The target is the J domain of chaperone protein DnaJ from Actinobacillus pleuropneumoniae serotype 5b: DYYEVLGLQKGASENDIKRAYKRLASKHHPDKNQGSKDAEEKFKEINEAYEVLGDAEKRAAYDQYG

The starting antibody Fv, numbered sequentially along each chain: VH: QVQLQESGPGLVKPSETLSLTCTVSGGLIIGGVYILGWIRQPPGKGLEWIGSIDFLGDTYYNPSLKSRVTISVDTSKNQFSLKMNSMTAADTAVYYCARGDLIVPEKNEDLLAYLFDYWGQGTLVTVSS VL: QSALTQPPSVSGAPGQRVAISCTGSSANIGAGYYVHWYQQLPRTAPKLLIYGNNKRPSGVPDRFSGSQSGTSASLVITGLQPEDEADYFCQSIDDSGLLAVFGTGTKVTVL

Structure prediction before any mutation:
Amino acid sequence: DYYEVLGLQKGASENDIKRAYKRLASKHHPDKNQGSKDAEEKFKEINEAYEVLGDAEKRAAYDQYG
Amino acid sequence: QVQLQESGPGLVKPSETLSLTCTVSGGLIIGGVYILGWIRQPPGKGLEWIGSIDFLGDTYYNPSLKSRVTISVDTSKNQFSLKMNSMTAADTAVYYCARGDLIVPEKNEDLLAYLFDYWGQGTLVTVSS
Amino acid sequence: QSALTQPPSVSGAPGQRVAISCTGSSANIGAGYYVHWYQQLPRTAPKLLIYGNNKRPSGVPDRFSGSQSGTSASLVITGLQPEDEADYFCQSIDDSGLLAVFGTGTKVTVL
Repeated sequence: DYYEVLGLQKGASENDIKRAYKRLASKHHPDKNQGSKDAEEKFKEINEAYEVLGDAEKRAAYDQYG
Repeated sequence: QVQLQESGPGLVKPSETLSLTCTVSGGLIIGGVYILGWIRQPPGKGLEWIGSIDFLGDTYYNPSLKSRVTISVDTSKNQFSLKMNSMTAADTAVYYCARGDLIVPEKNEDLLAYLFDYWGQGTLVTVSS
Repeated sequence: QSALTQPPSVSGAPGQRVAISCTGSSANIGAGYYVHWYQQLPRTAPKLLIYGNNKRPSGVPDRFSGSQSGTSASLVITGLQPEDEADYFCQSIDDSGLLAVFGTGTKVTVL
């Protein structure tokens, strides 16, 4: 669940989603974790979640079918 | 190594628009989690934040300057720019571009913090009639 | 207009300790935002000196240290050296919409 990946509830505002993404992306970026595989995997999960939830059309589709 | 270099006119007439460009070079920190900013320093005085743009393209402006400032990014040229309308003598300053990381505070992760760890060398802009 | 207040100048002899205060409010430092410090040598761009209240970037000597308490922060330089003669600025975030608010600046003079 993409909302769980960002630590959010379904119905979060667009601003909450952006803020959560910025926080998690900064925390888990590979450059800040010396290339850790755990950090890379979390970073990919976070980016995948944001690609959907950060786009109004993709988010609407996800909320309907997901 | 990440390097930043300001370019633009050193002299601007009163009431005209300042246009500055910052070129970012270096192979390591392009497209990451970053903030890009413009900071100015009148001669002999302190630092004043003008505005910033983050890696998602969100812009943030000093409220005292907001009505006349625009910051933009040209990713194809690895550059970001400052436009400031209605220049006056009070806007005479050294203008710095800067880049930095987003820091997540340990005490409260919702209180995002930005810092600037790479600075251009600065360019003097004089507003003179 | 919000600013973080710093003493205009401090001075010390080589080897001494100087401290620079950065006084804010409940809208910035007191709200839990980090304080960063920059050193600006004459005719150069600012350089990050301390971040996250008390952390040093690589290459910054351990004679520079930072702390934060309440609505204020402090930069301490021990073992003062002639090359430390510079301007020092603190920086934080202010709830008034300033993503970056700088202190008024402190000139350190080495006697």

All structures and binding outcomes described here are computational predictions, not measurements.

The first step pairs heavy-chain D58Y and D101T, and the predicted grip on the target loosens sharply. In the parent, D58 in CDR-H2 forms salt bridges with target K18 and K22, while D101 in CDR-H3 rests against target K32. The variant cannot be placed reliably, but removing two carboxylates that face lysines plausibly costs electrostatic attraction.

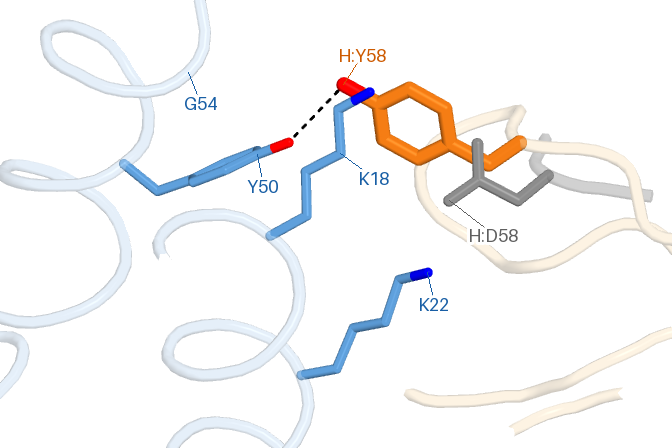
Heavy-chain D58Y near target K18, K22 and Y50, with the old side chain gray, the new one orange and target residues blue. Here and below, any dashes link polar atoms that lie close in one sampled model; a bond that most other predictions lack is treated as absent in the text.

With heavy-chain L56M and L102W and light-chain A100G, predicted affinity falls below the parent's. L56 ordinarily nestles against target Y21, K22 and Y50, and L102 makes backbone hydrogen bonds to target S26 and K32; A100 has no lasting contact. A bulky tryptophan could disturb those bonds, although no dependable pose emerges to show it.

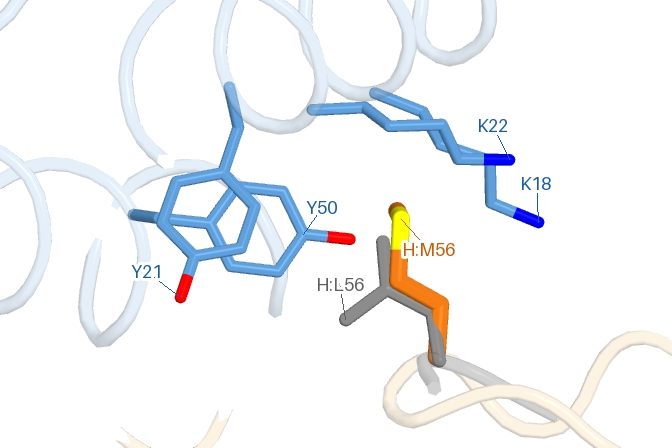
Heavy-chain L56M beside target K18, Y21, K22 and Y50.

Next come heavy-chain V33A and L112F, and the expected outcome for binding is little change. The pose shifts: position 33 in CDR-H1 leaves target A25, S26 and H29 for a backbone hydrogen bond to D16. F112 spreads across target K22, R23 and S26, where leucine covers only R23, while heavy-chain L102 loses target K22. Gains and losses may cancel, and the parent is retained.

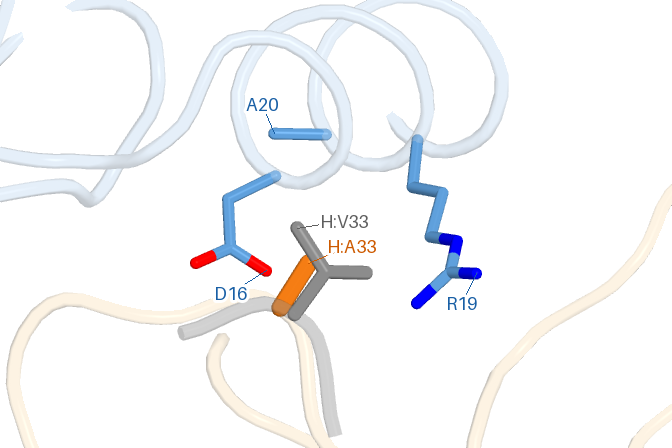
Heavy-chain V33A near target D16, R19 and A20, with the parent laid onto the new pose.

For heavy-chain L112G and Y114L, the computed consequence for complex formation is a loss. The parent's L112 lies against target R23, and Y114 grazes target K22. The variant's placement is uncertain, but glycine removes a packing surface and may make CDR-H3 floppier.

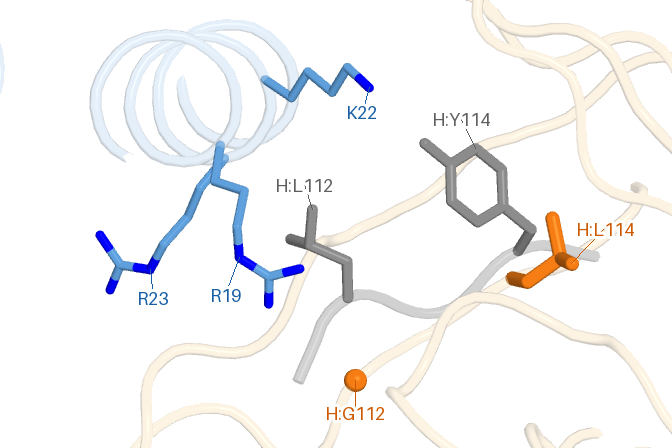
Heavy-chain L112G and Y114L with target R19, K22 and R23.

With heavy-chain D58Y, V104A and L112Q, the modelled grip loosens greatly. The substitutions remove the acid that pairs with target K18 and K22 and alter two hydrophobic residues lying against target R23. No trustworthy pose results. D58Y again accompanies a large loss, though it is not isolated.

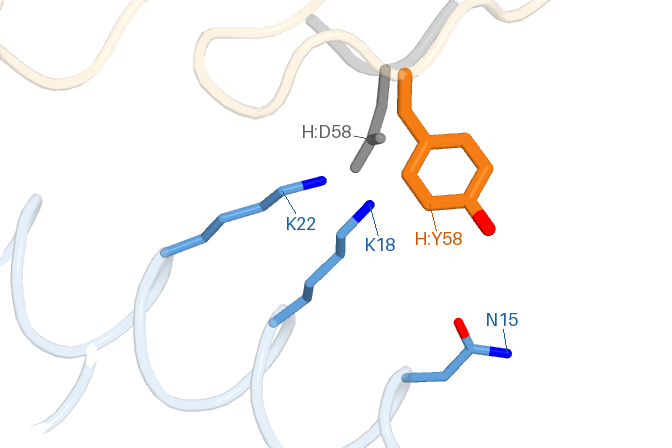
Heavy-chain D58Y near target N15, K18 and K22, with the variant laid onto the parent's pose.

The variant carrying heavy-chain V33Y, F55I and L112N has much lower predicted affinity than the parent. There, V33 meets target A25, S26 and H29, F55 covers target Y21 and K22, and L112 meets target R23. The new contacts are unresolved; changing size, shape and polarity across these hydrophobic patches probably spoils their fit.

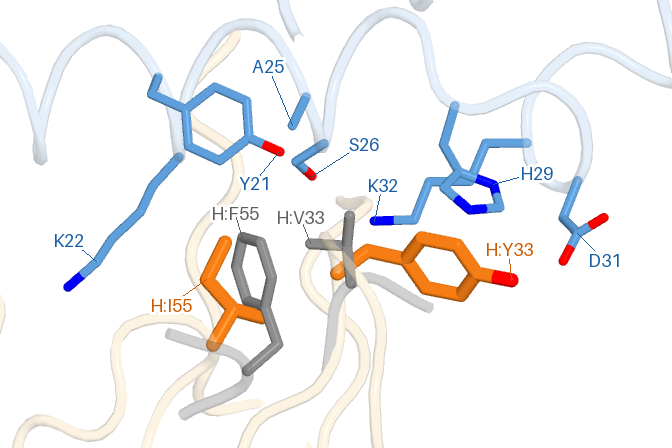
Heavy-chain V33Y and F55I near target Y21, K22, A25, S26 and H29, with the variant laid onto the parent's pose.

Heavy-chain D54L, F55L and D58R are introduced together, and the outcome is a steep decline in predicted binding. Both original aspartates pair with target K22, and F55 leans on target Y21. No reliable pose is found, but losing both acids and bringing a positive charge toward target K18 and K22 would likely turn attraction into repulsion.

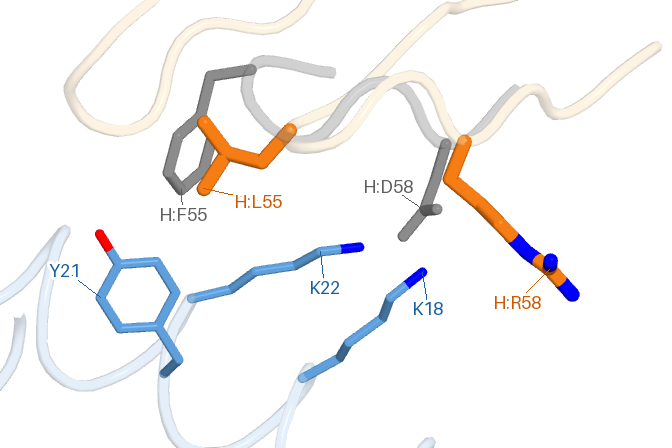
Heavy-chain D58R and F55L near target K18, Y21 and K22, with the variant laid onto the parent's pose.

Heavy-chain G32D and A113D bring a large computed gain in complex formation. Where G32 only brushes target H29, D32 hydrogen-bonds to it, despite the nearby negative charge of target D31. Position 113 has no stable contact before or after. Heavy-chain D54 gains packing against target K22 as L102 loses it, and heavy-chain E109 adds a backbone hydrogen bond to target R23. Extra negative charge may suit this basic surface, though neither substitution can be credited alone. Both pass into the new parent.

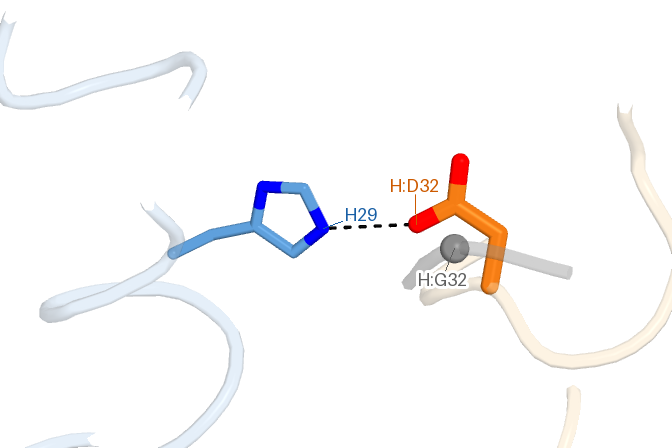
Heavy-chain G32D beside target H29.

The predicted grip of the heavy-chain D110N and L111V variant loosens markedly. The pose shifts, position 110 trades its backbone hydrogen bond to target R19 for a glancing contact with H29, and position 111 loses its light touch on target R19 and R23. Heavy-chain D32 and V33 lose their hold on target H29, and heavy-chain D101 its salt bridge to target K32. The acid at 110 may help orient the loop toward the arginines.

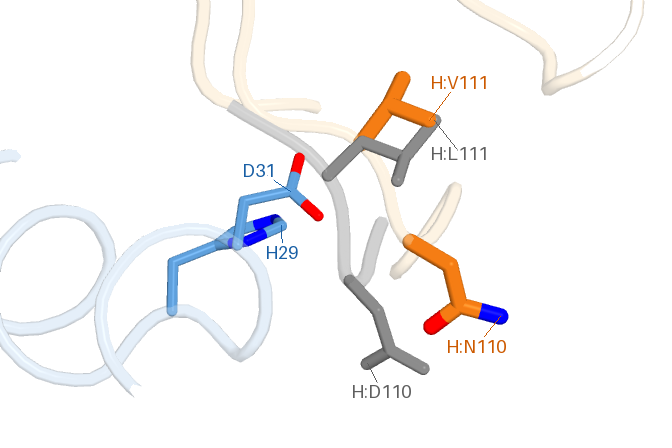
Heavy-chain D110N and L111V near target H29 and D31, with the parent laid onto the new pose.

With heavy-chain V33A and Y60F, computed affinity decreases relative to the parent. Phenylalanine lacks tyrosine's hydroxyl, and the hydrogen bond to target K22 gives way to a faint contact with R23. The antibody adopts a different pose, with A33 against target D16 and A20. Both V33A variants move, suggesting that valine helps locate the binder at target A25 and S26.

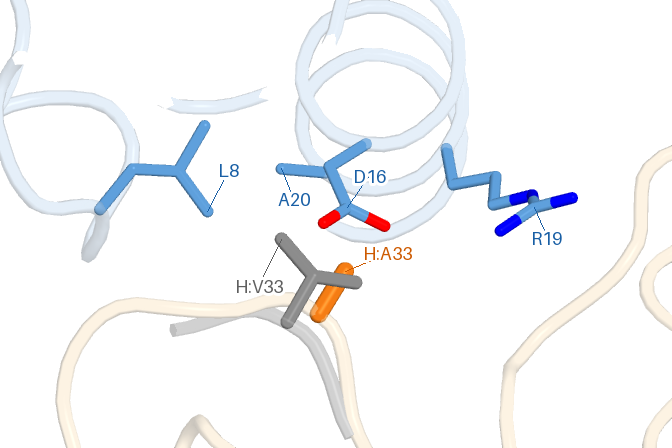
Heavy-chain V33A near target D16, R19 and A20, with the parent laid onto the new pose.

The next step makes heavy-chain D32G, D113A and L115P, and expected binding declines severely. It removes both recently added acids, including the partner of target H29, and puts proline at a position without steady contact. The pose is indeterminate; the loss fits a useful role for the acids, but this step cannot separate them from the proline.

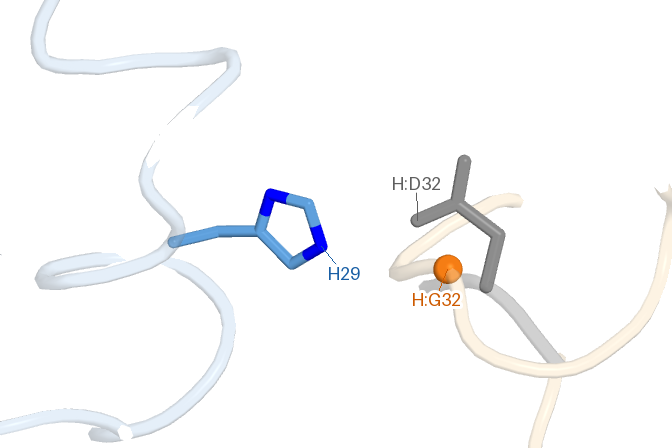
Heavy-chain D32G beside target H29.

For heavy-chain F55I, E109D and L111F, the modelled consequence is a large loss in complex formation. I55 merely skims target Y21, where phenylalanine covers Y21 and K22. D109 keeps the salt bridge to target K27 but not the backbone bond to R23, F111 stays peripheral, and heavy-chain D101 loses its bridge to target K32. Reduced aromatic packing is a plausible contributor.

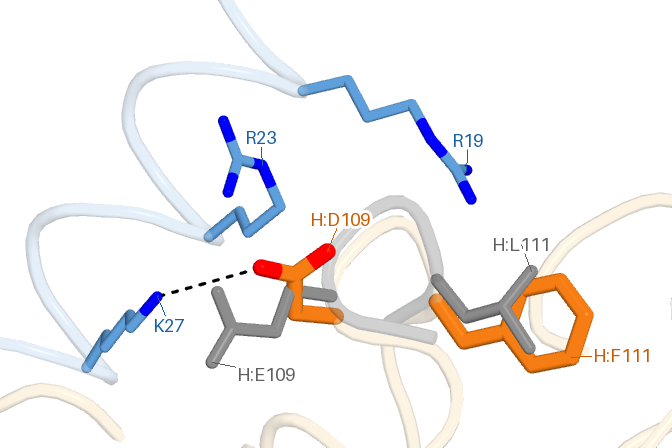
Heavy-chain E109D and L111F with target R19, R23 and K27.

With heavy-chain I30P and L115P and light-chain D94E, the predicted grip tightens. None of these positions steadily touches the target, before or after. Heavy-chain L102 regains target K22, while heavy-chain V33 loses target H29 and heavy-chain D101 its salt bridge to target K32. These contacts do not explain the gain, though prolines might stiffen the loops. All three substitutions are carried forward. Since L115P is tolerated here, the earlier loss involving it more likely reflects the missing acids.

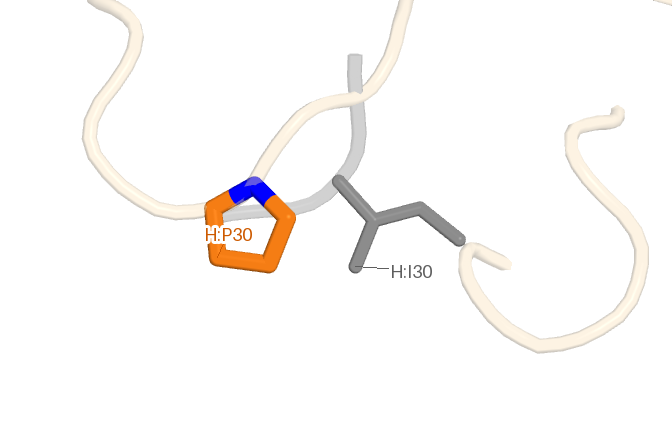
Heavy-chain I30P, with the parent laid onto the new pose and no target residue close enough to draw.

The heavy-chain D54E and E109Y variant has far lower expected affinity than this parent. D54 and E109 form salt bridges with target K22 and K27, respectively. Tyrosine removes one charge, and the longer glutamate may misplace the other, although the variant gives no credible pose to check.

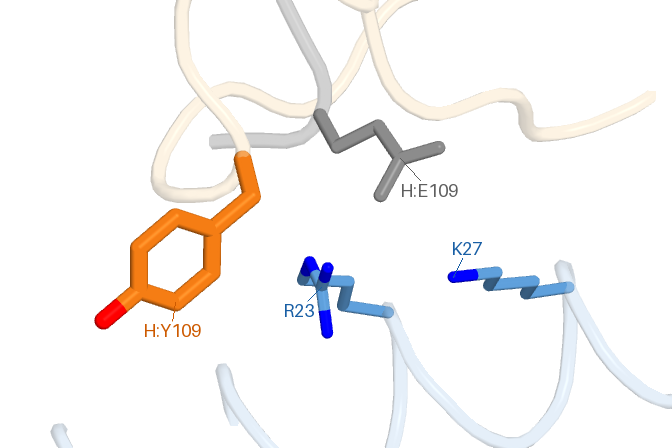
Heavy-chain E109Y beside target R23 and K27.

Heavy-chain F55W, D101E and D110N follow, and the outcome is a large decline in computed binding. In the parent, F55 sits against target Y21 and K22, D101 grazes target K32, and D110 makes a backbone bond to target R19. The new arrangement is uncertain. Tryptophan may crowd its site, and D110N again removes an acid near the arginines.

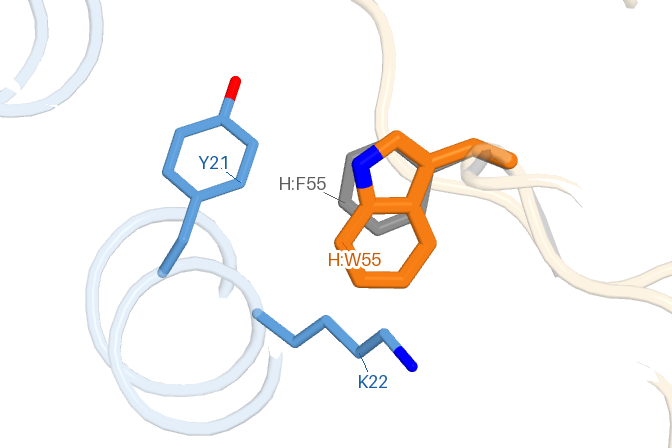
Heavy-chain F55W near target Y21 and K22, with the variant laid onto the parent's pose.

Heavy-chain D32L, L56V and D110H bring a predicted loss in complex formation. L32 removes the like-charge pairing with target D31 but scarcely reaches H29. The shorter V56 keeps target Y21, K22 and Y50 but loses K18, and H110 exchanges the bond to target R19 for a slight contact with R23. These losses may outweigh any relief of repulsion.

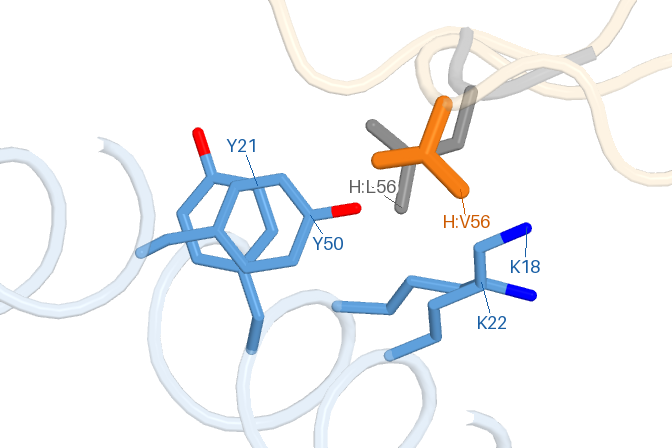
Heavy-chain L56V with target K18, Y21, K22 and Y50.

The best design overall carries heavy-chain I30P, G32D, A113D and L115P and light-chain D94E. It is predicted to bind far better than the starting antibody, with moderate confidence in its modelled interface.

Its sequence is: VH: QVQLQESGPGLVKPSETLSLTCTVSGGLIPGDVYILGWIRQPPGKGLEWIGSIDFLGDTYYNPSLKSRVTISVDTSKNQFSLKMNSMTAADTAVYYCARGDLIVPEKNEDLLDYPFDYWGQGTLVTVSS VL: QSALTQPPSVSGAPGQRVAISCTGSSANIGAGYYVHWYQQLPRTAPKLLIYGNNKRPSGVPDRFSGSQSGTSASLVITGLQPEDEADYFCQSIEDSGLLAVFGTGTKVTVL

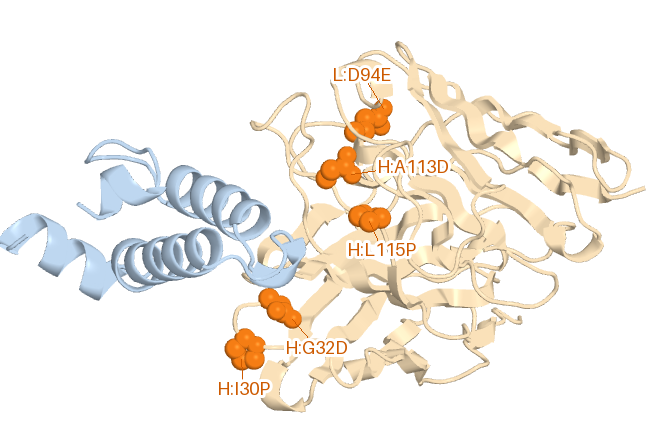
The final complex, with the target pale blue, the binder pale orange and side chains that differ from the start as orange spheres.

The predictions favor an acidic heavy-chain surface facing the target's basic helices. Heavy-chain D54, D58 and the hydroxyl-bearing Y60 converge on target K22, with D58 also reaching K18. Heavy-chain E109 pairs with target K27, and D110 makes a backbone bond to target R19. Aspartates at heavy-chain 32 and 113 are favored together, perhaps for their charge, since the hydrogen bond to target H29 does not persist in the final model.

Around these charges, the models favor well-fitted hydrophobic heavy-chain residues: F55 and L56 at target Y21 and K22, V33 at A25 and S26, L102 at K22, and V104 and L112 at R23. Prolines at heavy-chain 30 and 115, outside the contacts, are accommodated. The changes to avoid are removing or reversing the acids that face target K18, R19, K22 and K27, trimming the hydrophobic contacts or making them polar, and replacing F55. Because every step combines substitutions, these preferences for individual positions remain inferences.